Interviewer: The target is an Mth938-like domain-containing protein from Alphaproteobacteria.

Its sequence: MSEDKTQIIDLLKTSNKKPTVIRNHSEKGFFVDNRLYQHSIIIDTFSVRKWKLRNKKIEESDFNFLDNLNSYPELVLLGVGNIIEEPFFEIRSKMSKLSIPIEIMTTPAACRTWNVLLSEGRNSLACIKHEY

The starting minibinder: SREETLENILEILEDLGIGSPAAEALKAAIREEMKREPSPEADERARALIRRHFAVVREWNRRRQ

The predicted pose of the binder on its target:
């Protein structure tokens, strides 16, 4: 475990970037590294950006940004809010067609899972809905 | 840290409400490991627990498809 954390830190030092550790999630948003994001986020090892959800319900089109990537992540982690209100068949179908594994869970679980994935050095991407 | 990661995976299992026998056994193993002193052997055991954790979550997610 400590070796995995050291490996991530060493990689980020050579890339000249801070790790995107989700330190807290509250009513105000996600505190990632040293910055507060008051919205839903798309997060990878090196960056955090705004996830613009078209509607309250997460839809297949909210993942269209994946079509523009040069390479796919090894895993997509999806945080859907406080409860998992549906099976998300359309989203699962899209990810299957792209051959991208997806894990769907609540936002609190997704935040903790993201930090574990980051500490393991996994090439993952998370889409996390802000709902507190 | 090893302890922080073990706490996180324990909290994930509780937050998701995974109640399978495999999940209950895993939580018990995590709690016992958290009582142990740091060592290279403890690091290896923690890596194994993390692998078990992702397998449990993956199966839980698969059953919901």
């Amino acid at each position: 475990m400590s070796e995995d954390k050291t490996q991530i830190i060493d990689l980020l030092k050579t890339s000249n970037k801070k790790p995107t550790v989700i330190r807290n999630h509250s009513e105000k948003g996600f505190f990632v590294d040293n910055r507060l994001y008051q919205h839903s986020i798309i997060i990878d090892t090196f960056s955090v950006r705004k996830w613009k959800l078209r509607n309250k319900k997460i839809e297949e089109s909210d993942f269209n940004f994946l079509d523009n990537l040069n390479s796919y992540p090894e895993l997509v982690l999806l945080g859907v809010g406080n409860i998992i209100e549906e099976p998300f068949f359309e989203i699962r179908s899209k990810m299957s067609k792209l051959s991208i594994p997806i894990e769907i869970m609540t936002t609190p679980a997704a935040c903790r899972t993201w930090n574990v994935l980051l500490s393991e050095g996994r090439n993952s991407l998370a889409c996390i809905k802000h709902e507190y | 840290s090893r302890e922080e990661t073990l706490e996180n995976i324990l909290e994930i299992l509780e937050d998701l409400g995974i109640g399978s026998p495999a999940a209950e056994a895993l939580k018990a193993a995590i709690r016992e490991e958290m009582k142990r002193e740091p060592s290279p052997e403890a690091d290896e055991r923690a890596r194994a627990l993390i692998r078990r954790h992702f397998a449990v979550v993956r199966e839980w997610n698969r059953r919901r498809q």

Designer: Every structure and binding effect here, however plausible, is a prediction and has not been measured.

Interviewer: The first trial makes N8D and V57L in the binder. What happens?

Designer: Asn8 hydrogen-bonds to and rests against the target's Arg112, while Val57 grazes its Glu103 and Met105. The pair is predicted to strengthen binding, and becomes the current lead. Asp8 forms a salt bridge with Arg112, and Leu57 also brushes the target's Thr113. The binder's Phe54 gains Thr113, while its Ile9 loses Val116. Charge pairing may help, but the swaps' effects can't be separated.

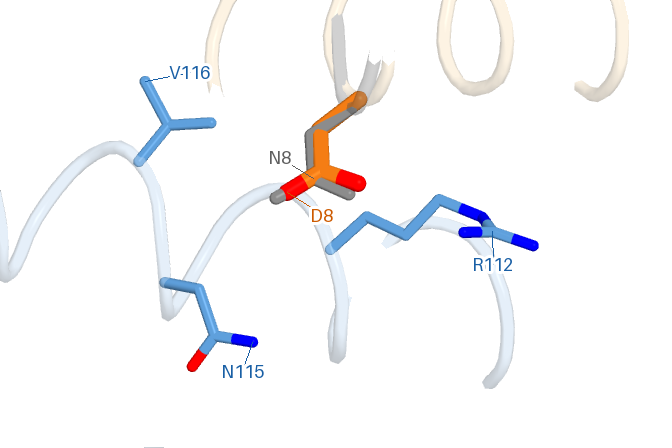
N8D near Arg112, Asn115 and Val116, with the old side chain gray, the new one orange and target residues blue. Here and below, any dashes link polar atoms that lie close in one sampled model; the text follows the consensus of the predictions, so the two can differ.

Interviewer: What about D15S with L57F?

Designer: In the current lead, Asp15 hydrogen-bonds to the target's Thr106, and Leu57 makes only light contact. The variant ranks far worse, with no reliable placement on the target. Serine may be too short, or phenylalanine too bulky.

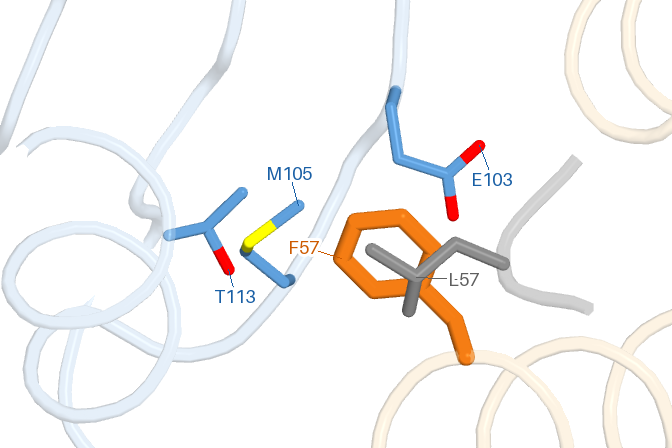
L57F beside the target's Glu103, Met105 and Thr113.

Interviewer: And D15W with L16M?

Designer: Both are in the binder's first helix, where Asp15 bonds to Thr106 and Leu16 nestles against the target's Met105 and Ala109. Predicted binding is much weaker, and the binding mode is uncertain. Tryptophan removes the carboxylate and methionine reshapes a hydrophobic contact, so either could be responsible.

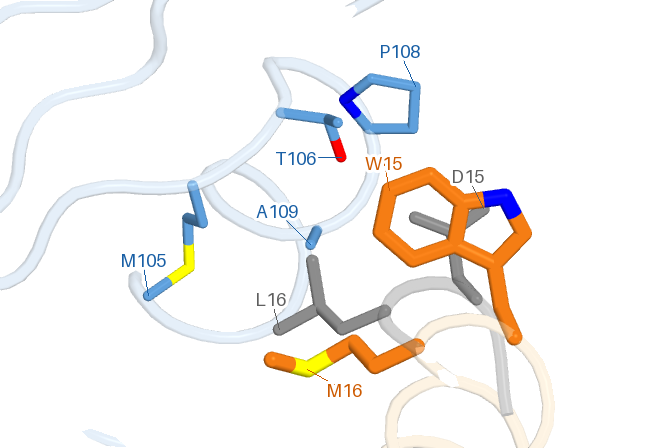
D15W and L16M overlaid on the earlier pose, near the target's Met105, Thr106, Pro108 and Ala109.

Interviewer: Suppose the swaps are L16F and W60F?

Designer: Leu16 covers Met105 and Ala109, and Trp60, in the binder's third helix, lies against the target's Ile84. This design is far less likely to bind, by the model, and finds no convincing position. A ring might crowd position 16, while a smaller ring at 60 might cover Ile84 poorly.

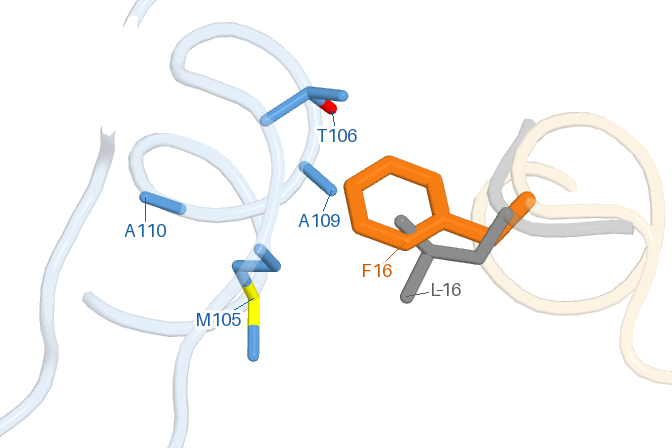
L16F overlaid on the earlier pose, near the target's Met105, Thr106, Ala109 and Ala110.

Interviewer: What does I12V do alone?

Designer: Ile12 sits against the target's Arg112 and Thr113. The swap is predicted to boost binding, so it joins the current lead. Val12 touches Ala109 and Arg112. Elsewhere, the binder's Asp8 settles against Arg112, and its Ile9 and Ile50 meet Val116. Shedding a methyl group may let the helices seat more snugly.

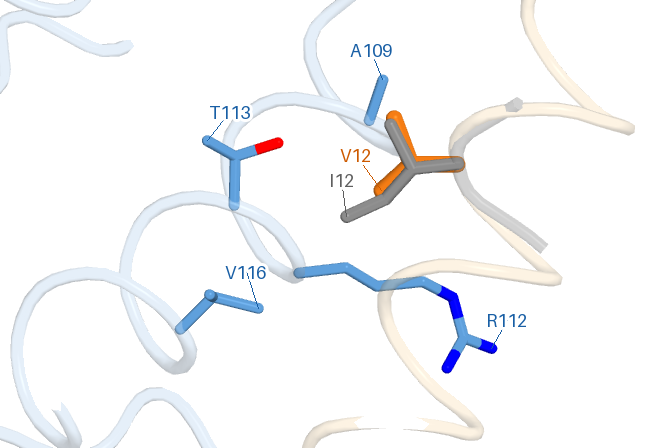
I12V among the target's Ala109, Arg112, Thr113 and Val116.

Interviewer: Take L16H with R58N.

Designer: Leu16 has its Met105 and Ala109 contacts, while Arg58 only skims the target's Glu103. The result ranks much worse, without a dependable pose. I suspect the polar histidine suits that hydrophobic patch poorly, though the other swap could contribute.

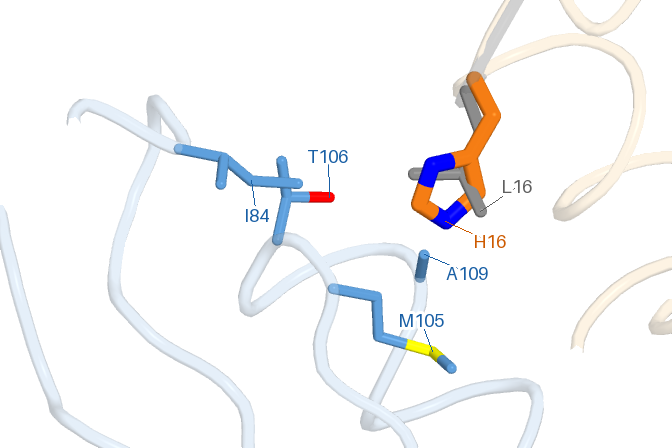
L16H overlaid on the earlier pose, near the target's Ile84, Met105, Thr106 and Ala109.

Interviewer: And L57F by itself?

Designer: Leu57 now leans on the target's Met105. Replacing it is predicted to diminish binding sharply, and no trustworthy arrangement emerges. This swap alone is enough for the drop, probably because the space that accommodates valine or leucine cannot take a rigid ring.

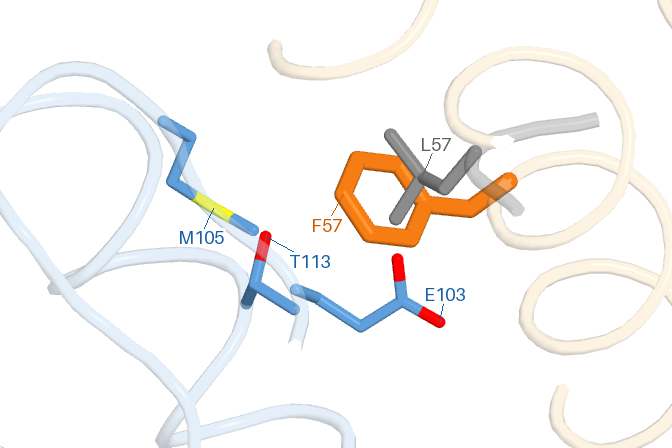
L57F beside the target's Glu103, Met105 and Thr113.

Interviewer: How do E11F, D15E, M34E and R58A fare together?

Designer: Glu11 rests on Arg112, which Asp15 now only grazes. Met34, in the binder's second helix, has no lasting target contact, and Arg58 skims Glu103. The combination is more likely to bind, by the model, and all four swaps enter the current lead.

Phe11 lies against the target's Pro108 and Arg112. Glu15 hydrogen-bonds to Thr106 and touches Pro108 and Ala109. Glu34 and Ala58 add no contacts, and Ile9 slips from Val116. The ring's flat face and glutamate's longer reach are plausible causes, but neither is isolated.

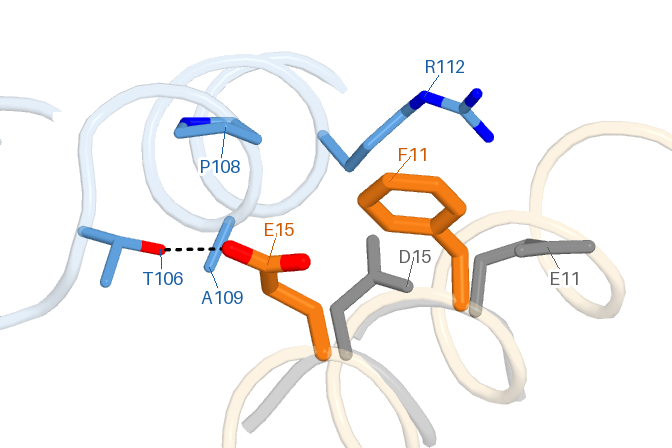
E11F and D15E with the target's Thr106, Pro108, Ala109 and Arg112.

Interviewer: What comes of E15P with L16V?

Designer: Glu15 holds Thr106, Pro108 and Ala109, and Leu16 holds Met105 and Ala109. Predicted binding is far weaker, with the placement unresolved. Proline cannot make that side-chain hydrogen bond and may distort the helix, while valine shortens its neighbor.

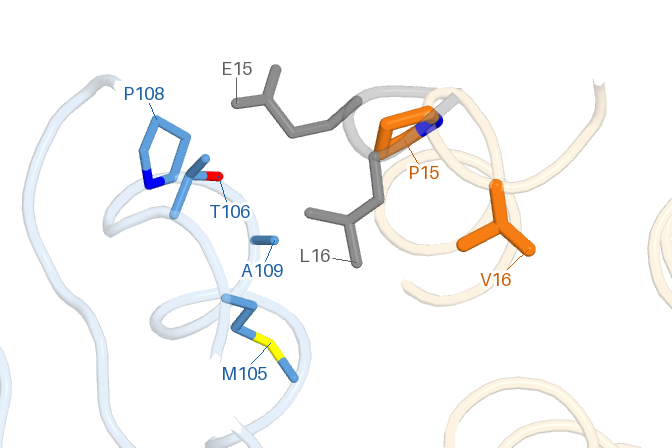
E15P and L16V overlaid on the earlier pose, near the target's Met105, Thr106, Pro108 and Ala109.

Interviewer: Then L16V without the proline?

Designer: Only Leu16, against Met105 and Ala109, changes. It still ranks far worse. Val16 hardly reaches either residue, which suggests that being hydrophobic is insufficient and leucine's length and shape matter.

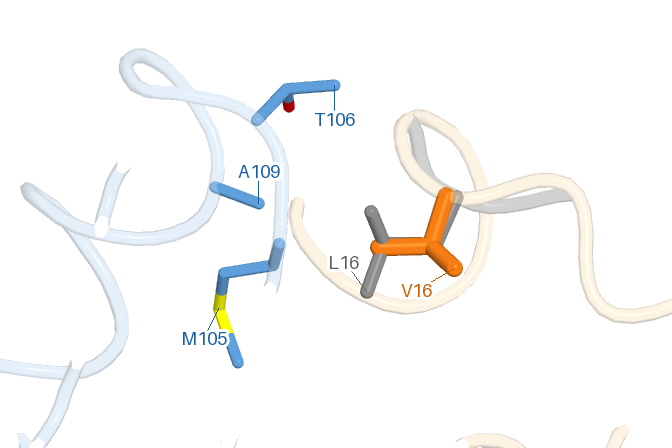
L16V facing the target's Met105, Thr106 and Ala109.

Interviewer: How about L16T with A58Y?

Designer: Leu16 fills that same patch, and Ala58 just brushes Glu103. The pair is predicted to weaken binding greatly. Thr16 keeps only a faint touch on Ala109, and Tyr58 gains nothing. The binder's Glu15, Ile50 and Leu57 also lose Pro108, Val116 and Met105, respectively. A short, polar residue at 16 may loosen the wider interface, though tyrosine could share the blame.

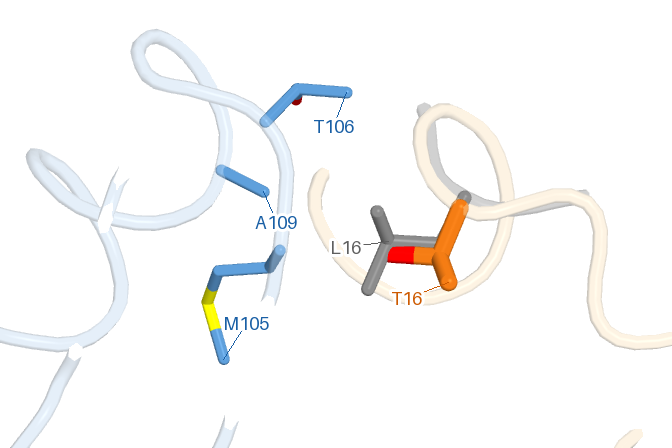
L16T facing the target's Met105, Thr106 and Ala109.

Interviewer: What happens with F11Y and V12K?

Designer: Phe11 covers Pro108 and Arg112, and Val12 now rests mainly on Ala109. The variant is much less likely to bind, by the model, which cannot place it with confidence. Lysine is my suspect, since it brings length and positive charge into a snug spot near Arg112, but tyrosine isn't tested separately.

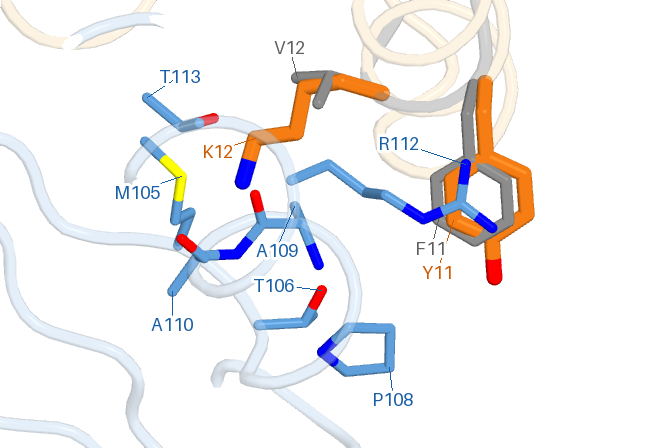
V12K and F11Y overlaid on the earlier pose, near the target's Met105, Thr106, Pro108, Ala109, Arg112 and Thr113.

Interviewer: And D43E?

Designer: Asp43, in the third helix, has no persistent contact with the target. Predicted binding is essentially unchanged, and the current lead stays. Glu43 makes no lasting contact either and keeps the same charge, which probably explains it.

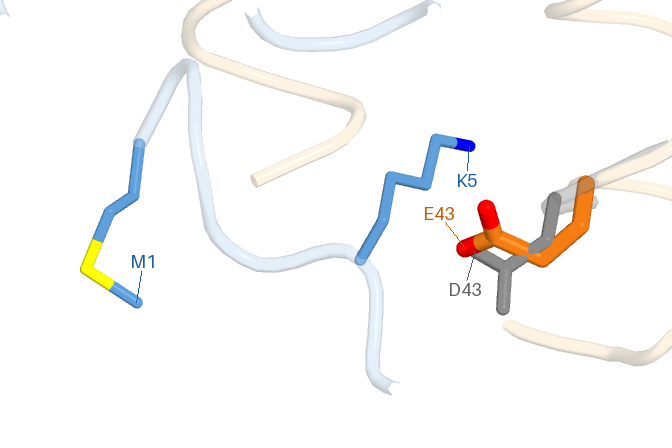
D43E with the target's Met1 and Lys5.

Interviewer: Consider D8A, F11L, E15L and L16M.

Designer: Asp8 pairs with Arg112, Phe11 covers Pro108 and Arg112, Glu15 bonds to Thr106, and Leu16 meets Met105 and Ala109. This set ranks far worse and yields no credible complex. Removing both carboxylates while reshaping the hydrophobic contacts probably costs too much, though no single swap can be blamed.

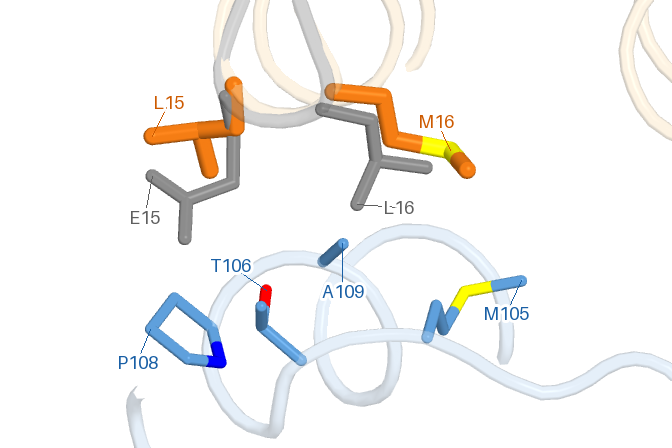
E15L and L16M overlaid on the earlier pose, near the target's Met105, Thr106, Pro108 and Ala109.

Interviewer: What of D8F, F11D, E14Q and R36Q?

Designer: Asp8 and Phe11 both engage Arg112, while the binder's Glu14 and loop residue Arg36 have no regular partner on the target. Predicted binding is much weaker, and the pose is in doubt. The acid and the ring have traded places, so their exact positions may matter, although the other swaps cloud that inference.

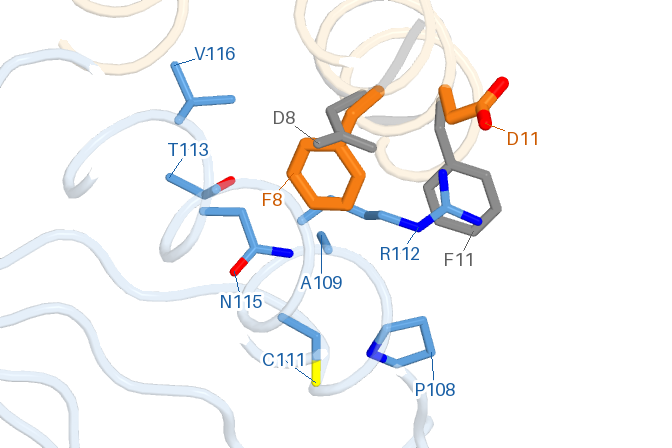
D8F and F11D overlaid on the earlier pose, near the target's Pro108, Ala109, Arg112, Asn115 and Val116.

Interviewer: And F11Q with L57Q?

Designer: Phe11 lies over Pro108 and Arg112, and Leu57 against Met105. These swaps are predicted to diminish binding severely, leaving no settled orientation. Polar amides are probably poor substitutes at one or both hydrophobic contacts.

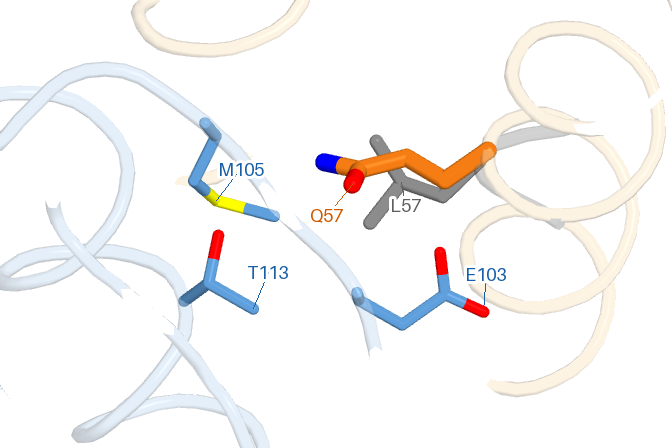
L57Q overlaid on the earlier pose, near the target's Glu103, Met105 and Thr113.

Interviewer: How does E15L with Q65K turn out?

Designer: Glu15 bonds to Thr106 beside Pro108 and Ala109, and the binder's terminal Gln65 touches the target's Arg92. The design ranks much worse, with no clear docking position. Leucine cannot keep the hydrogen bond, and lysine may be repelled by Arg92.

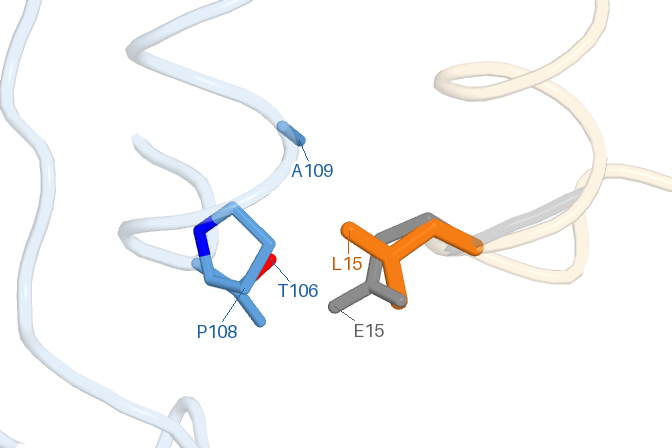
E15L overlaid on the earlier pose, near the target's Thr106, Pro108 and Ala109.

Interviewer: What about I9M, L57N, R64L and Q65D?

Designer: Ile9 grazes Val116, while Leu57, Arg64 and Gln65 rest on Met105, Ile84 and Arg92, respectively. The variant is far less likely to bind, by the model, and its placement is unreliable. Aspartate could in principle pair with Arg92, but asparagine may give up the hydrophobic contact with Met105. The cause stays open.

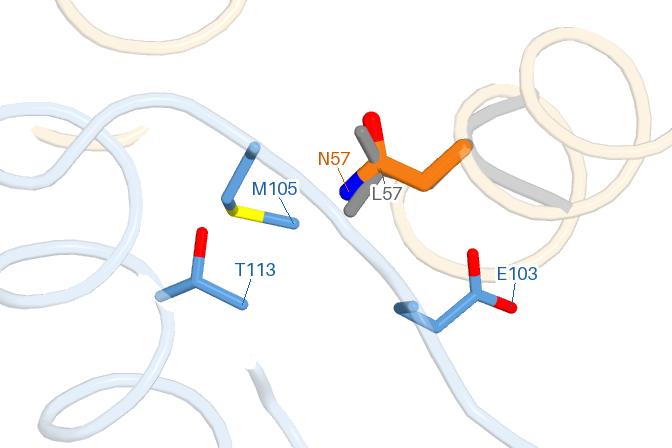
L57N overlaid on the earlier pose, near the target's Glu103, Met105 and Thr113.

Interviewer: Which design is best overall?

Designer: The current lead, carrying N8D, E11F, I12V, D15E, M34E, V57L and R58A. It ranks far better than the start, with a confidently predicted interface.

Its sequence: SREETLEDILFVLEELGIGSPAAEALKAAIREEEKREPSPEADERARALIRRHFAVLAEWNRRRQ

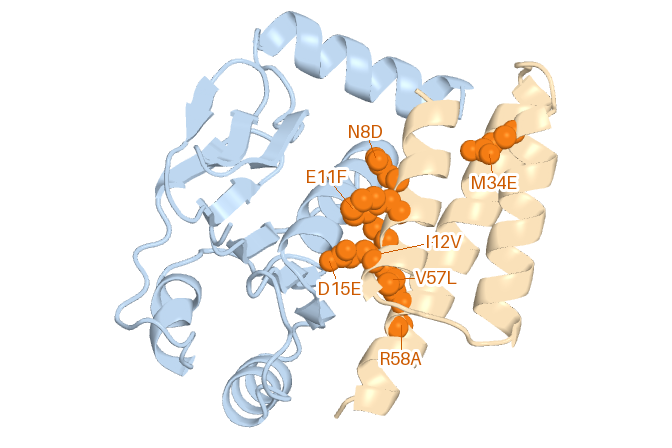
The final complex, with the target pale blue, the binder pale orange and side chains that differ from the start as orange spheres.

Interviewer: So what does this target want from a binder?

Designer: The predictions favor closely fitting hydrophobic side chains around the target's Met105 and Ala109. On the binder, that means leucine at 16, valine over isoleucine at 12, and a medium aliphatic residue such as leucine at 57. They also favor an acid at 8 for Arg112, an aromatic ring at 11 for Pro108 and Arg112, and glutamate at 15 for Thr106, though those arrive in combinations.

Other binder contacts persist from the start and are less tested. Thr5, Ile50 and Phe54 cover the target's helix around Val116, Trp60 and Arg64 meet Ile84, and Gln65 touches Arg92. Asn61 hydrogen-bonds to Arg92, Glu103 and the backbone of Ile104.

The clearest things to avoid are shortening Leu16 and putting phenylalanine at 57. With less certainty, the predictions also disfavor other replacements at 16, polar residues at 57, lysine at 12, and removing the acids at 8 and 15.